A nanobody against a carboxypeptidase regulatory-like domain-containing protein

The starting design was a nanobody (VHH) of 118 residues that sat against its target, a carboxypeptidase regulatory-like domain-containing protein from Comamonadaceae, mainly through CDR2 and CDR3. All structures and binding outcomes here were computed, and none was measured experimentally.

Target sequence: MRKFLFALAAVPAMALAQAPTATSPAAYRCGGVGQDEQQAMKAQAASHDAMLTFAVDNGAYLADVEVQIRDARGATVLQARCGGPLMLVDLPQAGHYLITATAKGQTLRRSAQIGGGGKPERLAFIWPVG

Starting design: QVQLVESGGGLVQAGGSLRLSCAASGSTLSIYSVGWYRQAPGKQRDFLAVIKSTGRIKYADSVKGRFTISRDNAKNTAYLQMNSLKVEDTAVYYCAAFNPRLGGERYWGQGTQVTVSS

Here is the predicted structure of the unmutated complex.
């Protein structure tokens, strides 16, 4: 069992529904299934810290990606399975983060400085076909 | 669901200041990220500033250093302090509330007009 019970008891609306697969202080939204949602999420990215995109190297979008984000101290701030190819992310602090994304039996890793500027960090995770 | 009402707009001389308010009802604003946007006639709605549910603040480059976003949880209200206003800041200003953990729906206010004269 993950150690999220203390956060759930103390933070009424922040403990809602979606991601008690992790005790993360980060906020996120997965989506981008269909063109309308893709356009909406891309337009919203400016008000978020990052947008992650998941695809294969033939250009097709990829869903059902397992995402983990760890801060510079190694603490997990997000753990989620993303049901669509786009993920909007807001982190508790600006800083250096390690993002791992697992799909198709492979784990990809990116590290980046996120939240330090006025623009969202845009990160693509691209798996090989086959 | 949260309802938002902007106020504080008006006519101001270039170089002047205005403070916009975004009063919330129907829910506690502190669980939302709150953003400010503006739209001039015939233009797209531009992002200006956000105070996130995580506590962090971001500004668009065009307003950084001149605009300050804040919130007062006791009054269930967010603010945009706008200093050193320019004619180019003339627009309808909107606040929006959203929380990605709650499905990502954005709730918009009706807008308040800001007009900056030279």
């Amino acid at each position: 069992m993950r150690k999220f019970l203390f956060a759930l008891a103390a933070v009424p609306a922040m403990a809602l529904a979606q991601a008690p697969t992790a005790t993360s202080p980060a906020a996120y939204r997965c989506g981008g299934v269909g063109q309308d949602e893709q356009q909406a999420m891309k337009a919203q990215a400016a008000s978020h810290d990052a947008m992650l995109t998941f695809a294969v190297d033939n250009g097709a979008y990829l869903a059902d990606v397992e995402v983990q984000i760890r801060d510079a101290r190694g603490a997990t701030v997000l753990q989620a399975r993303c049901g669509g190819p786009l993920m909007l992310v807001d982190l508790p602090q600006a800083g250096h983060y390690l993002i791992t994304a697992t799909a198709k039996g492979q784990t990809l890793r990116r590290s980046a400085q996120i939240g330090g500027g006025g623009k969202p960090e845009r990160l693509a995770f691209i798996w090989p076909v086959g | 669901q949260v309802q938002l009402v902007e106020s504080g707009g008006g006519l101001v001389q270039a170089g002047g200041s205005l403070r916009l308010s975004c009063a919330a009802s129907g829910s506690t604003l502190s669980i939302y990220s709150v953003g400010w946007y503006r739209q001039a006639p015939g233009k797209q709605r531009d992002f200006l500033a956000v105070i996130k549910s995580t506590g962090r603040i971001k500004y668009a480059d065009s307003v950084k250093g001149r605009f300050t976003i804040s919130r007062d949880n006791a009054k269930n209200t967010a603010y945009l302090q706008m200093n050193s206003l320019k004619v180019e800041d003339t627009a309808v200003y909107y606040c929006a509330a959203f929380n990605p953990r709650l499905g990502g729906e954005r709730y918009w206010g009706q807008g308040t007009q800001v007009t900056v004269s030279s």

Numbering runs sequentially along each chain, without an antibody scheme. In CDR2, Lys52 formed salt bridges with target Asp49 and Asp90, Arg56 also paired with Asp49, and Lys58 hydrogen-bonded to the target backbone. In CDR3, Phe98 and Arg106 met target His48, while Pro100 and Arg101 lay along the target stretch from Ser24 to Arg29.

1. With I31V, the complex was predicted to be about as stable as before. Neither isoleucine nor valine at this CDR1 position touched the target steadily. Elsewhere, binder Lys58 gained contact with target Lys119, and binder Arg101 lost its hydrogen bond to the backbone of target Ser24. The starting design remained the running best.

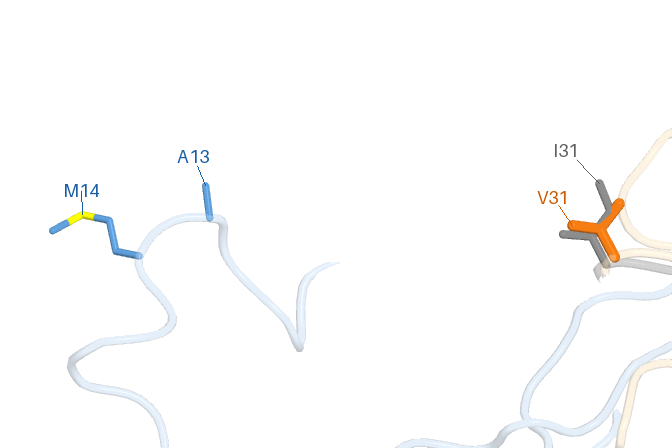
I31V is shown with target Ala13 and Met14, with the old side chain gray, the new one orange and target residues blue. In every panel, a dashed line is a polar contact in that particular model; the description keeps to bonds found in a majority of the models.

2. Together, T54K and Y59D weakened predicted binding and were discarded. Binder Thr54 had rested against target Leu91, and binder Tyr59 had grazed target Gly118. The variant could not be placed reliably. A long, charged lysine may have suited the leucine poorly, but neither edit was tested alone.

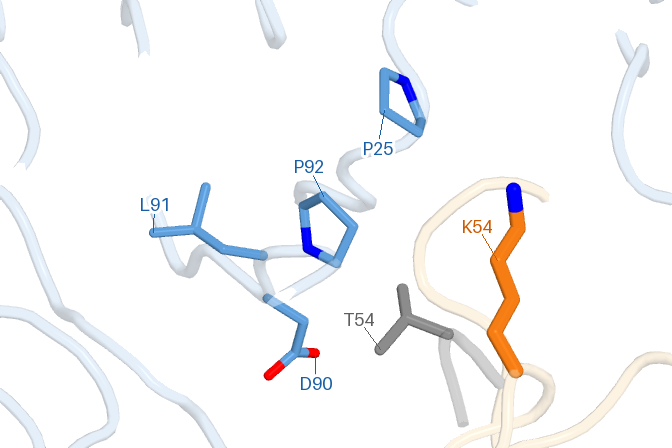
T54K is shown with target Asp90, Leu91 and Pro92, with the variant laid onto the earlier pose.

3. R106H probably impaired binding, as modelled. The binder's arginine had lain against target Gln44 and hydrogen-bonded to Ser47 and His48. Histidine, shorter and mostly neutral, presumably could not reproduce these interactions, and no dependable pose emerged. Arg106 was kept.

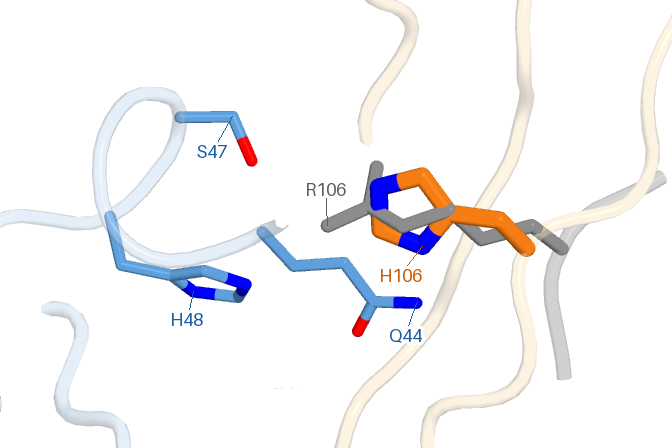
R106H is shown with target Gln44, Ser47 and His48.

4. The P100H variant's predicted affinity was lower than that of the running best. Binder Pro100 had packed against target Tyr28 and Arg29. A polar aromatic ring may have fitted badly there, although the variant's placement was too uncertain to show this. Proline stayed.

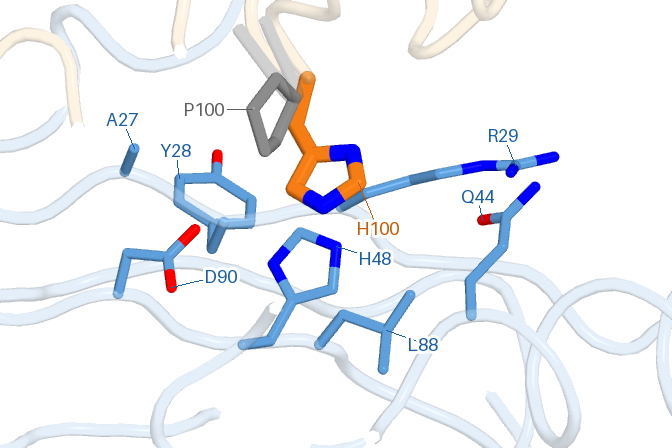
P100H is shown with target Tyr28, Arg29 and His48, with the variant laid onto the earlier pose.

5. The computed consequence of V50L with F98Y was weakened binding. Binder Val50 had touched target Ser47, and binder Phe98 had lain against target His48. Both replacements added bulk and perhaps crowded this loop, but without a reliable pose or separate variants the cause stayed open. Neither was kept.

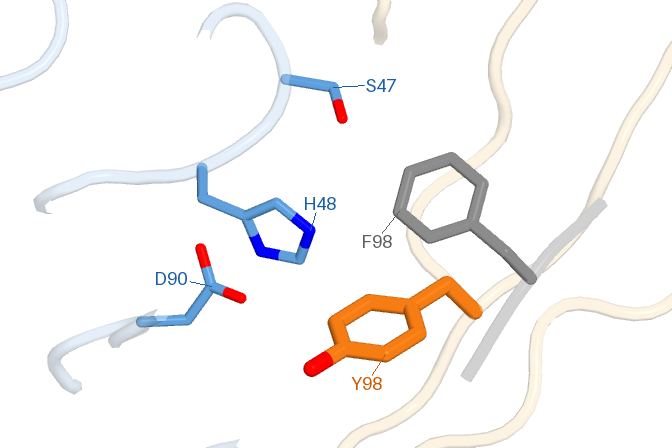
F98Y is shown with target Ser47, His48 and Asp90.

6. Once the binder acquired I31F and G104N, the complex was expected to be less stable. Binder Ile31 had made no lasting contact, and binder Gly104 had only brushed target Arg29. These contacts did not explain the result, and the variant, which had no convincing pose, was dropped.

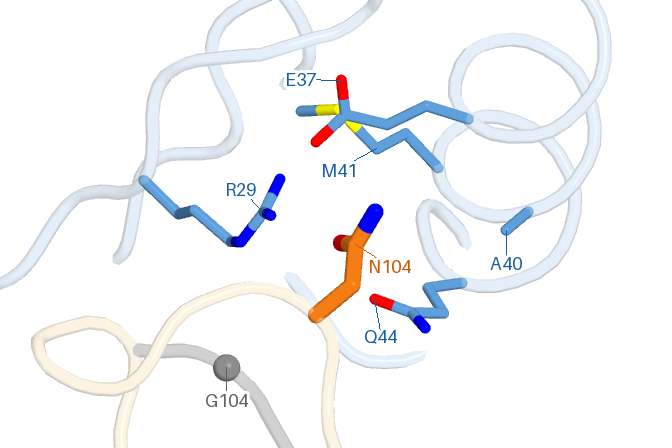
G104N is shown with target Arg29, Glu37, Met41 and Gln44.

7. R56Y weakened modelled binding and was rejected. Besides pairing with target Asp49, the arginine had hydrogen-bonded to the target backbone at Leu91 and Gly115 and rested against Pro92 and Gln93. Tyrosine lacks the charge and much of the hydrogen-bonding capacity, which plausibly explains why the variant found no clear placement.

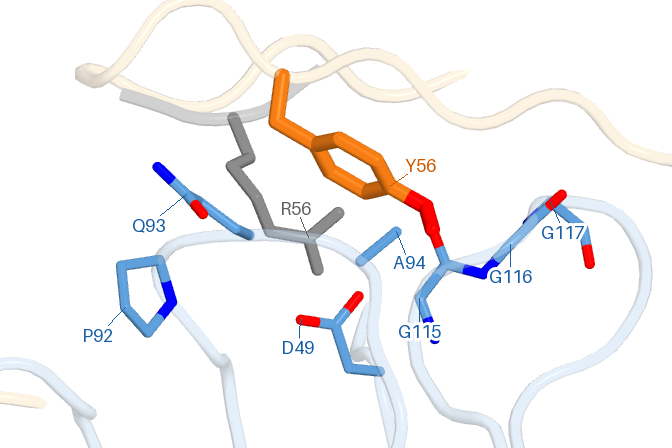
R56Y is shown with target Asp49, Pro92, Gln93 and Gly115.

8. K52R probably improved binding, and by a large predicted margin. Arginine kept the salt bridges to target Asp49 and Asp90 and the packing against Asp90. It gave up lysine's contact with target His48 but added a hydrogen bond to the backbone of Ser47. Its broad guanidinium group apparently served the carboxylates and the backbone at once. This variant became the running best.

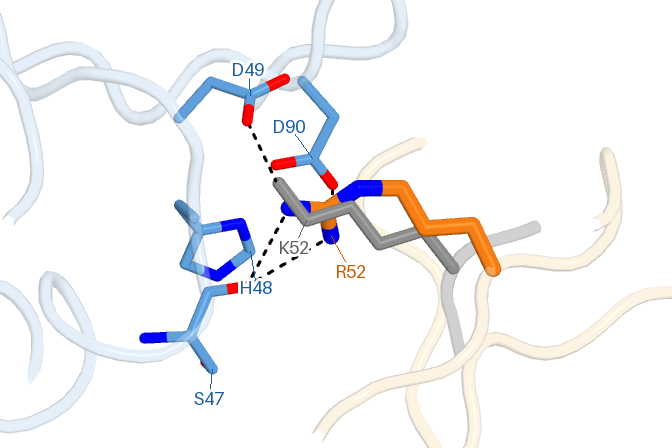
K52R is shown with target Ser47, His48, Asp49 and Asp90.

9. When P100H was tried again, now alongside Arg52, predicted affinity was far lower than that of the running best. The proline had lain against target Ala27 and Tyr28, and histidine again gave no trustworthy pose. The repetition suggested a local mismatch that the CDR2 improvement could not offset, and the edit was discarded.

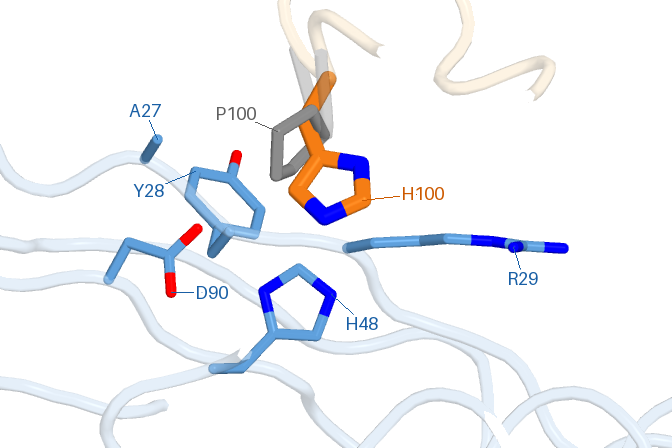
P100H is shown with target Ala27, Tyr28, His48 and Asp90.

10. K58R with F98E resulted in weaker computed binding, so neither was retained. Binder Arg58 preserved the hydrogen bonds to the target backbone at Ala46 and His48 and added others at Gly118 and Lys119. Binder Glu98, however, only skimmed target Arg29 and His48. Binder Pro100 also lost contact with target Tyr28, and binder Arg106 its hydrogen bond to target His48. Loosening of CDR3 may have outweighed the new CDR2 contacts.

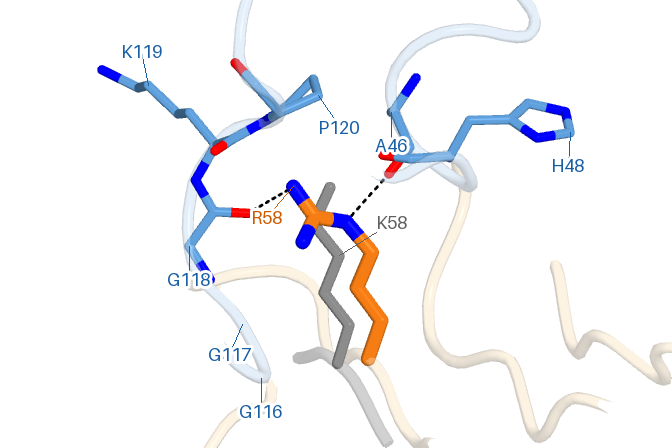
K58R is shown with target Ala46, His48, Gly118 and Lys119.

11. With V50I and F98H, the complex was predicted to be less stable, and the running best stood. Binder position 50 hardly reached target Ser47 before or after. Binder His98 merely grazed target His48, where phenylalanine had packed, and binder Pro100 again lost target Tyr28. This suggested a preference for the nonpolar phenyl ring, although no variant isolated position 98.

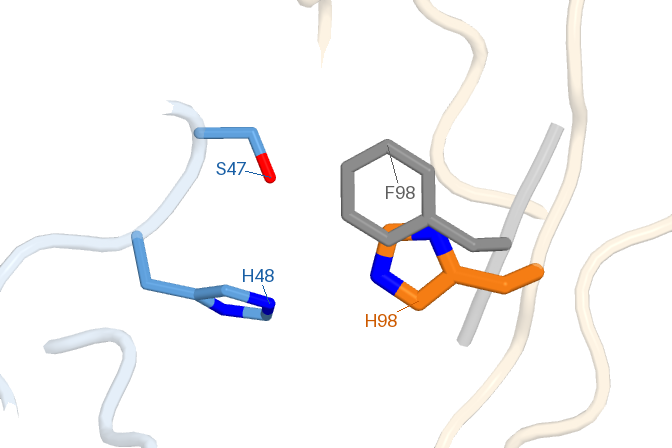
F98H is shown with target Ser47 and His48.

12. R52S and R101N together greatly weakened predicted binding and were dropped. Binder Ser52 made no steady contact, so this position's salt bridges to target Asp49 and Asp90 disappeared. Binder Arg101 had hydrogen-bonded to the backbone of target Ala26 and touched Ala27, whereas asparagine only brushed target Tyr28 and Arg29. The nanobody adopted a different pose, perhaps because both loops had lost an anchor.

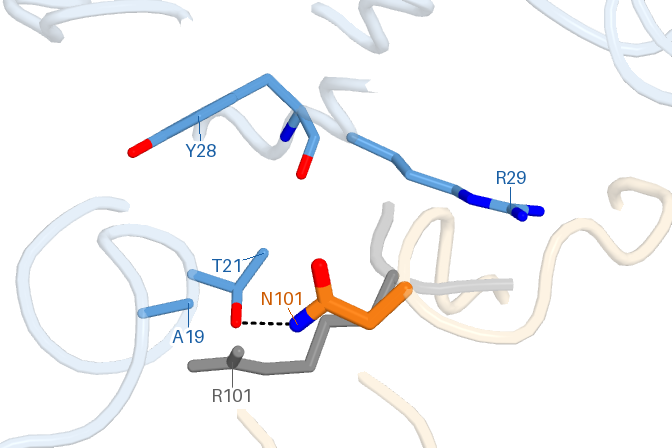
R101N is shown with target Tyr28 and Arg29, with the old binder laid onto the new pose.

13. L29I with P100L probably improved binding, and the computed gain was large. Binder position 29 had no steady contact in either form. Binder Leu100 kept proline's contacts with target Ala27 and Tyr28 and extended to His48, Leu88 and Asp90. A branched aliphatic side chain seemed to fill this partly hydrophobic patch better, although a contribution from L29I could not be excluded. Both edits joined K52R in the running best.

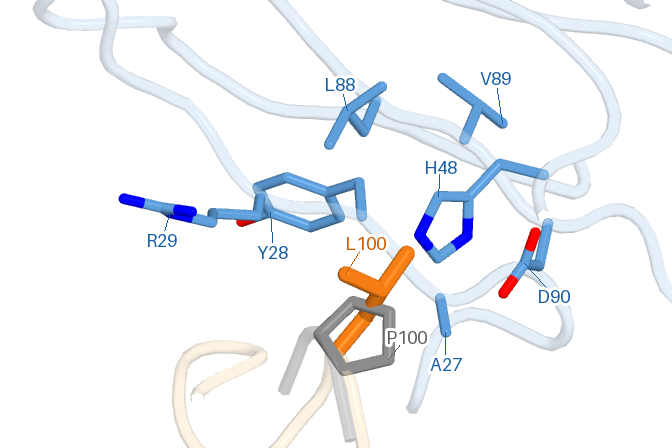
P100L is shown with target Ala27, Tyr28, His48, Leu88 and Asp90.

14. The R52I variant's modelled affinity fell below that of the running best. Isoleucine packed against target His48 and Asp90 but offered neither the salt bridges nor the hydrogen bond to Ser47. Binder Leu100 gained contact with target Val89, while binder Asp61 and Arg101 lost hydrogen bonds to the target backbone at Gly118 and Ala26, respectively. Packing apparently could not replace charge at this acidic site, and Arg52 stayed.

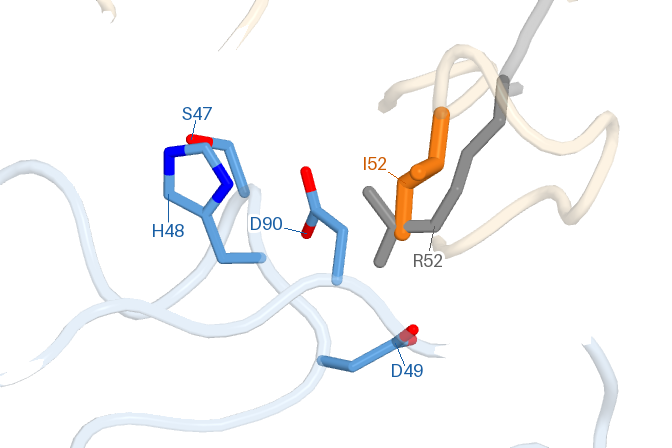
R52I is shown with target Ser47, His48, Asp49 and Asp90.

15. The predicted consequence of K58T with L100Y was much weaker binding, and neither was kept. No reliable pose was found. Threonine was probably too short to reach the target backbone at Ala46 and His48 as lysine had, and tyrosine may have been too bulky for leucine's place beside target Tyr28 and Leu88. Their effects could not be separated.

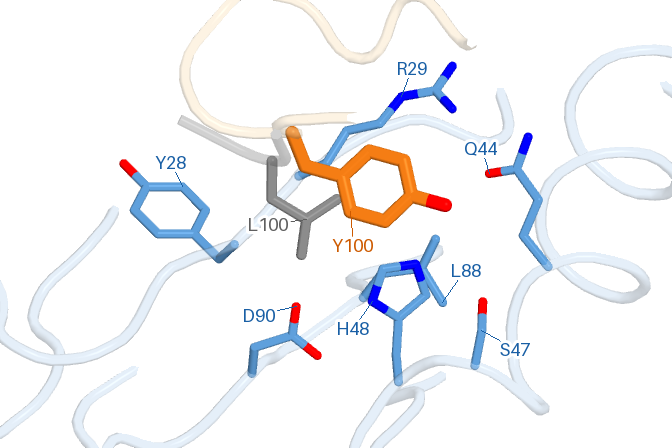
L100Y is shown with target Tyr28, His48 and Leu88, with the variant laid onto the earlier pose.

16. Given K58S alone, the complex was expected to be less stable. Serine lost lysine's hydrogen bonds to the backbone of target Ala46 and His48. Binder Arg52 lost its bond to target Ser47 and its packing against Asp90, and binder Asp61 its bond to target Gly118. New contacts, from binder Tyr37 to target Ser47 and binder Leu100 to target Val89, seemingly did not compensate. Lys58 was retained.

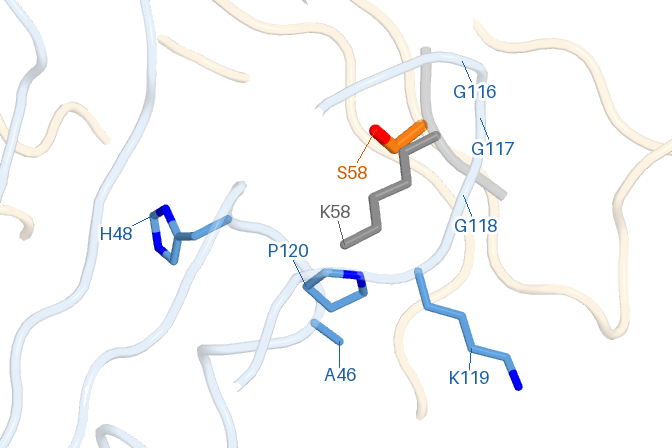
K58S is shown with target Ala46, His48 and Gly118.

The best design overall came from trial 13 and carried L29I, K52R and P100L. It was predicted to bind far better than the starting design, with a confidently modelled interface.

Final design: QVQLVESGGGLVQAGGSLRLSCAASGSTISIYSVGWYRQAPGKQRDFLAVIRSTGRIKYADSVKGRFTISRDNAKNTAYLQMNSLKVEDTAVYYCAAFNLRLGGERYWGQGTQVTVSS

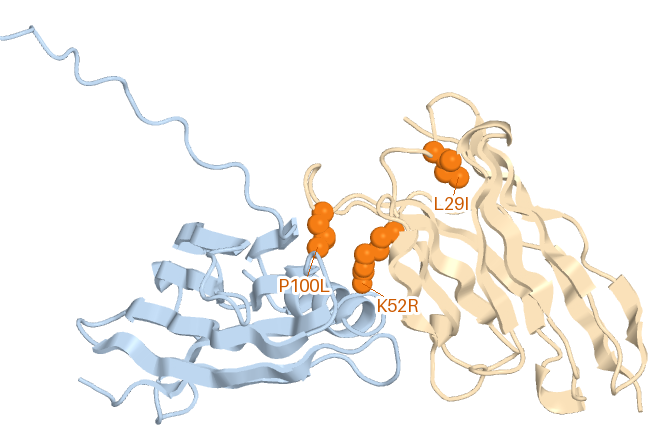
The final complex is shown with the target pale blue, the binder pale orange and the side chains changed by L29I, K52R and P100L as orange spheres.

Against this target, the predictions favored long, positively charged side chains in CDR2: arginine at 52 for target Asp49 and Asp90, arginine at 56 for Asp49 and nearby backbone, and lysine at 58 for the target backbone at Ala46 and His48. In CDR3 they favored leucine at 100 against the target patch around Tyr28 and Leu88, phenylalanine at 98 against target His48, and hydrogen-bonding arginines at 101 and 106. The support for binder Phe98, Leu100 and Arg101 came from paired edits and was therefore less direct. The predictions argued against uncharged replacements at binder positions 52, 56, 58 and 106, against histidine at 100 and, more tentatively, against tyrosine at 100 or more polar side chains at 98.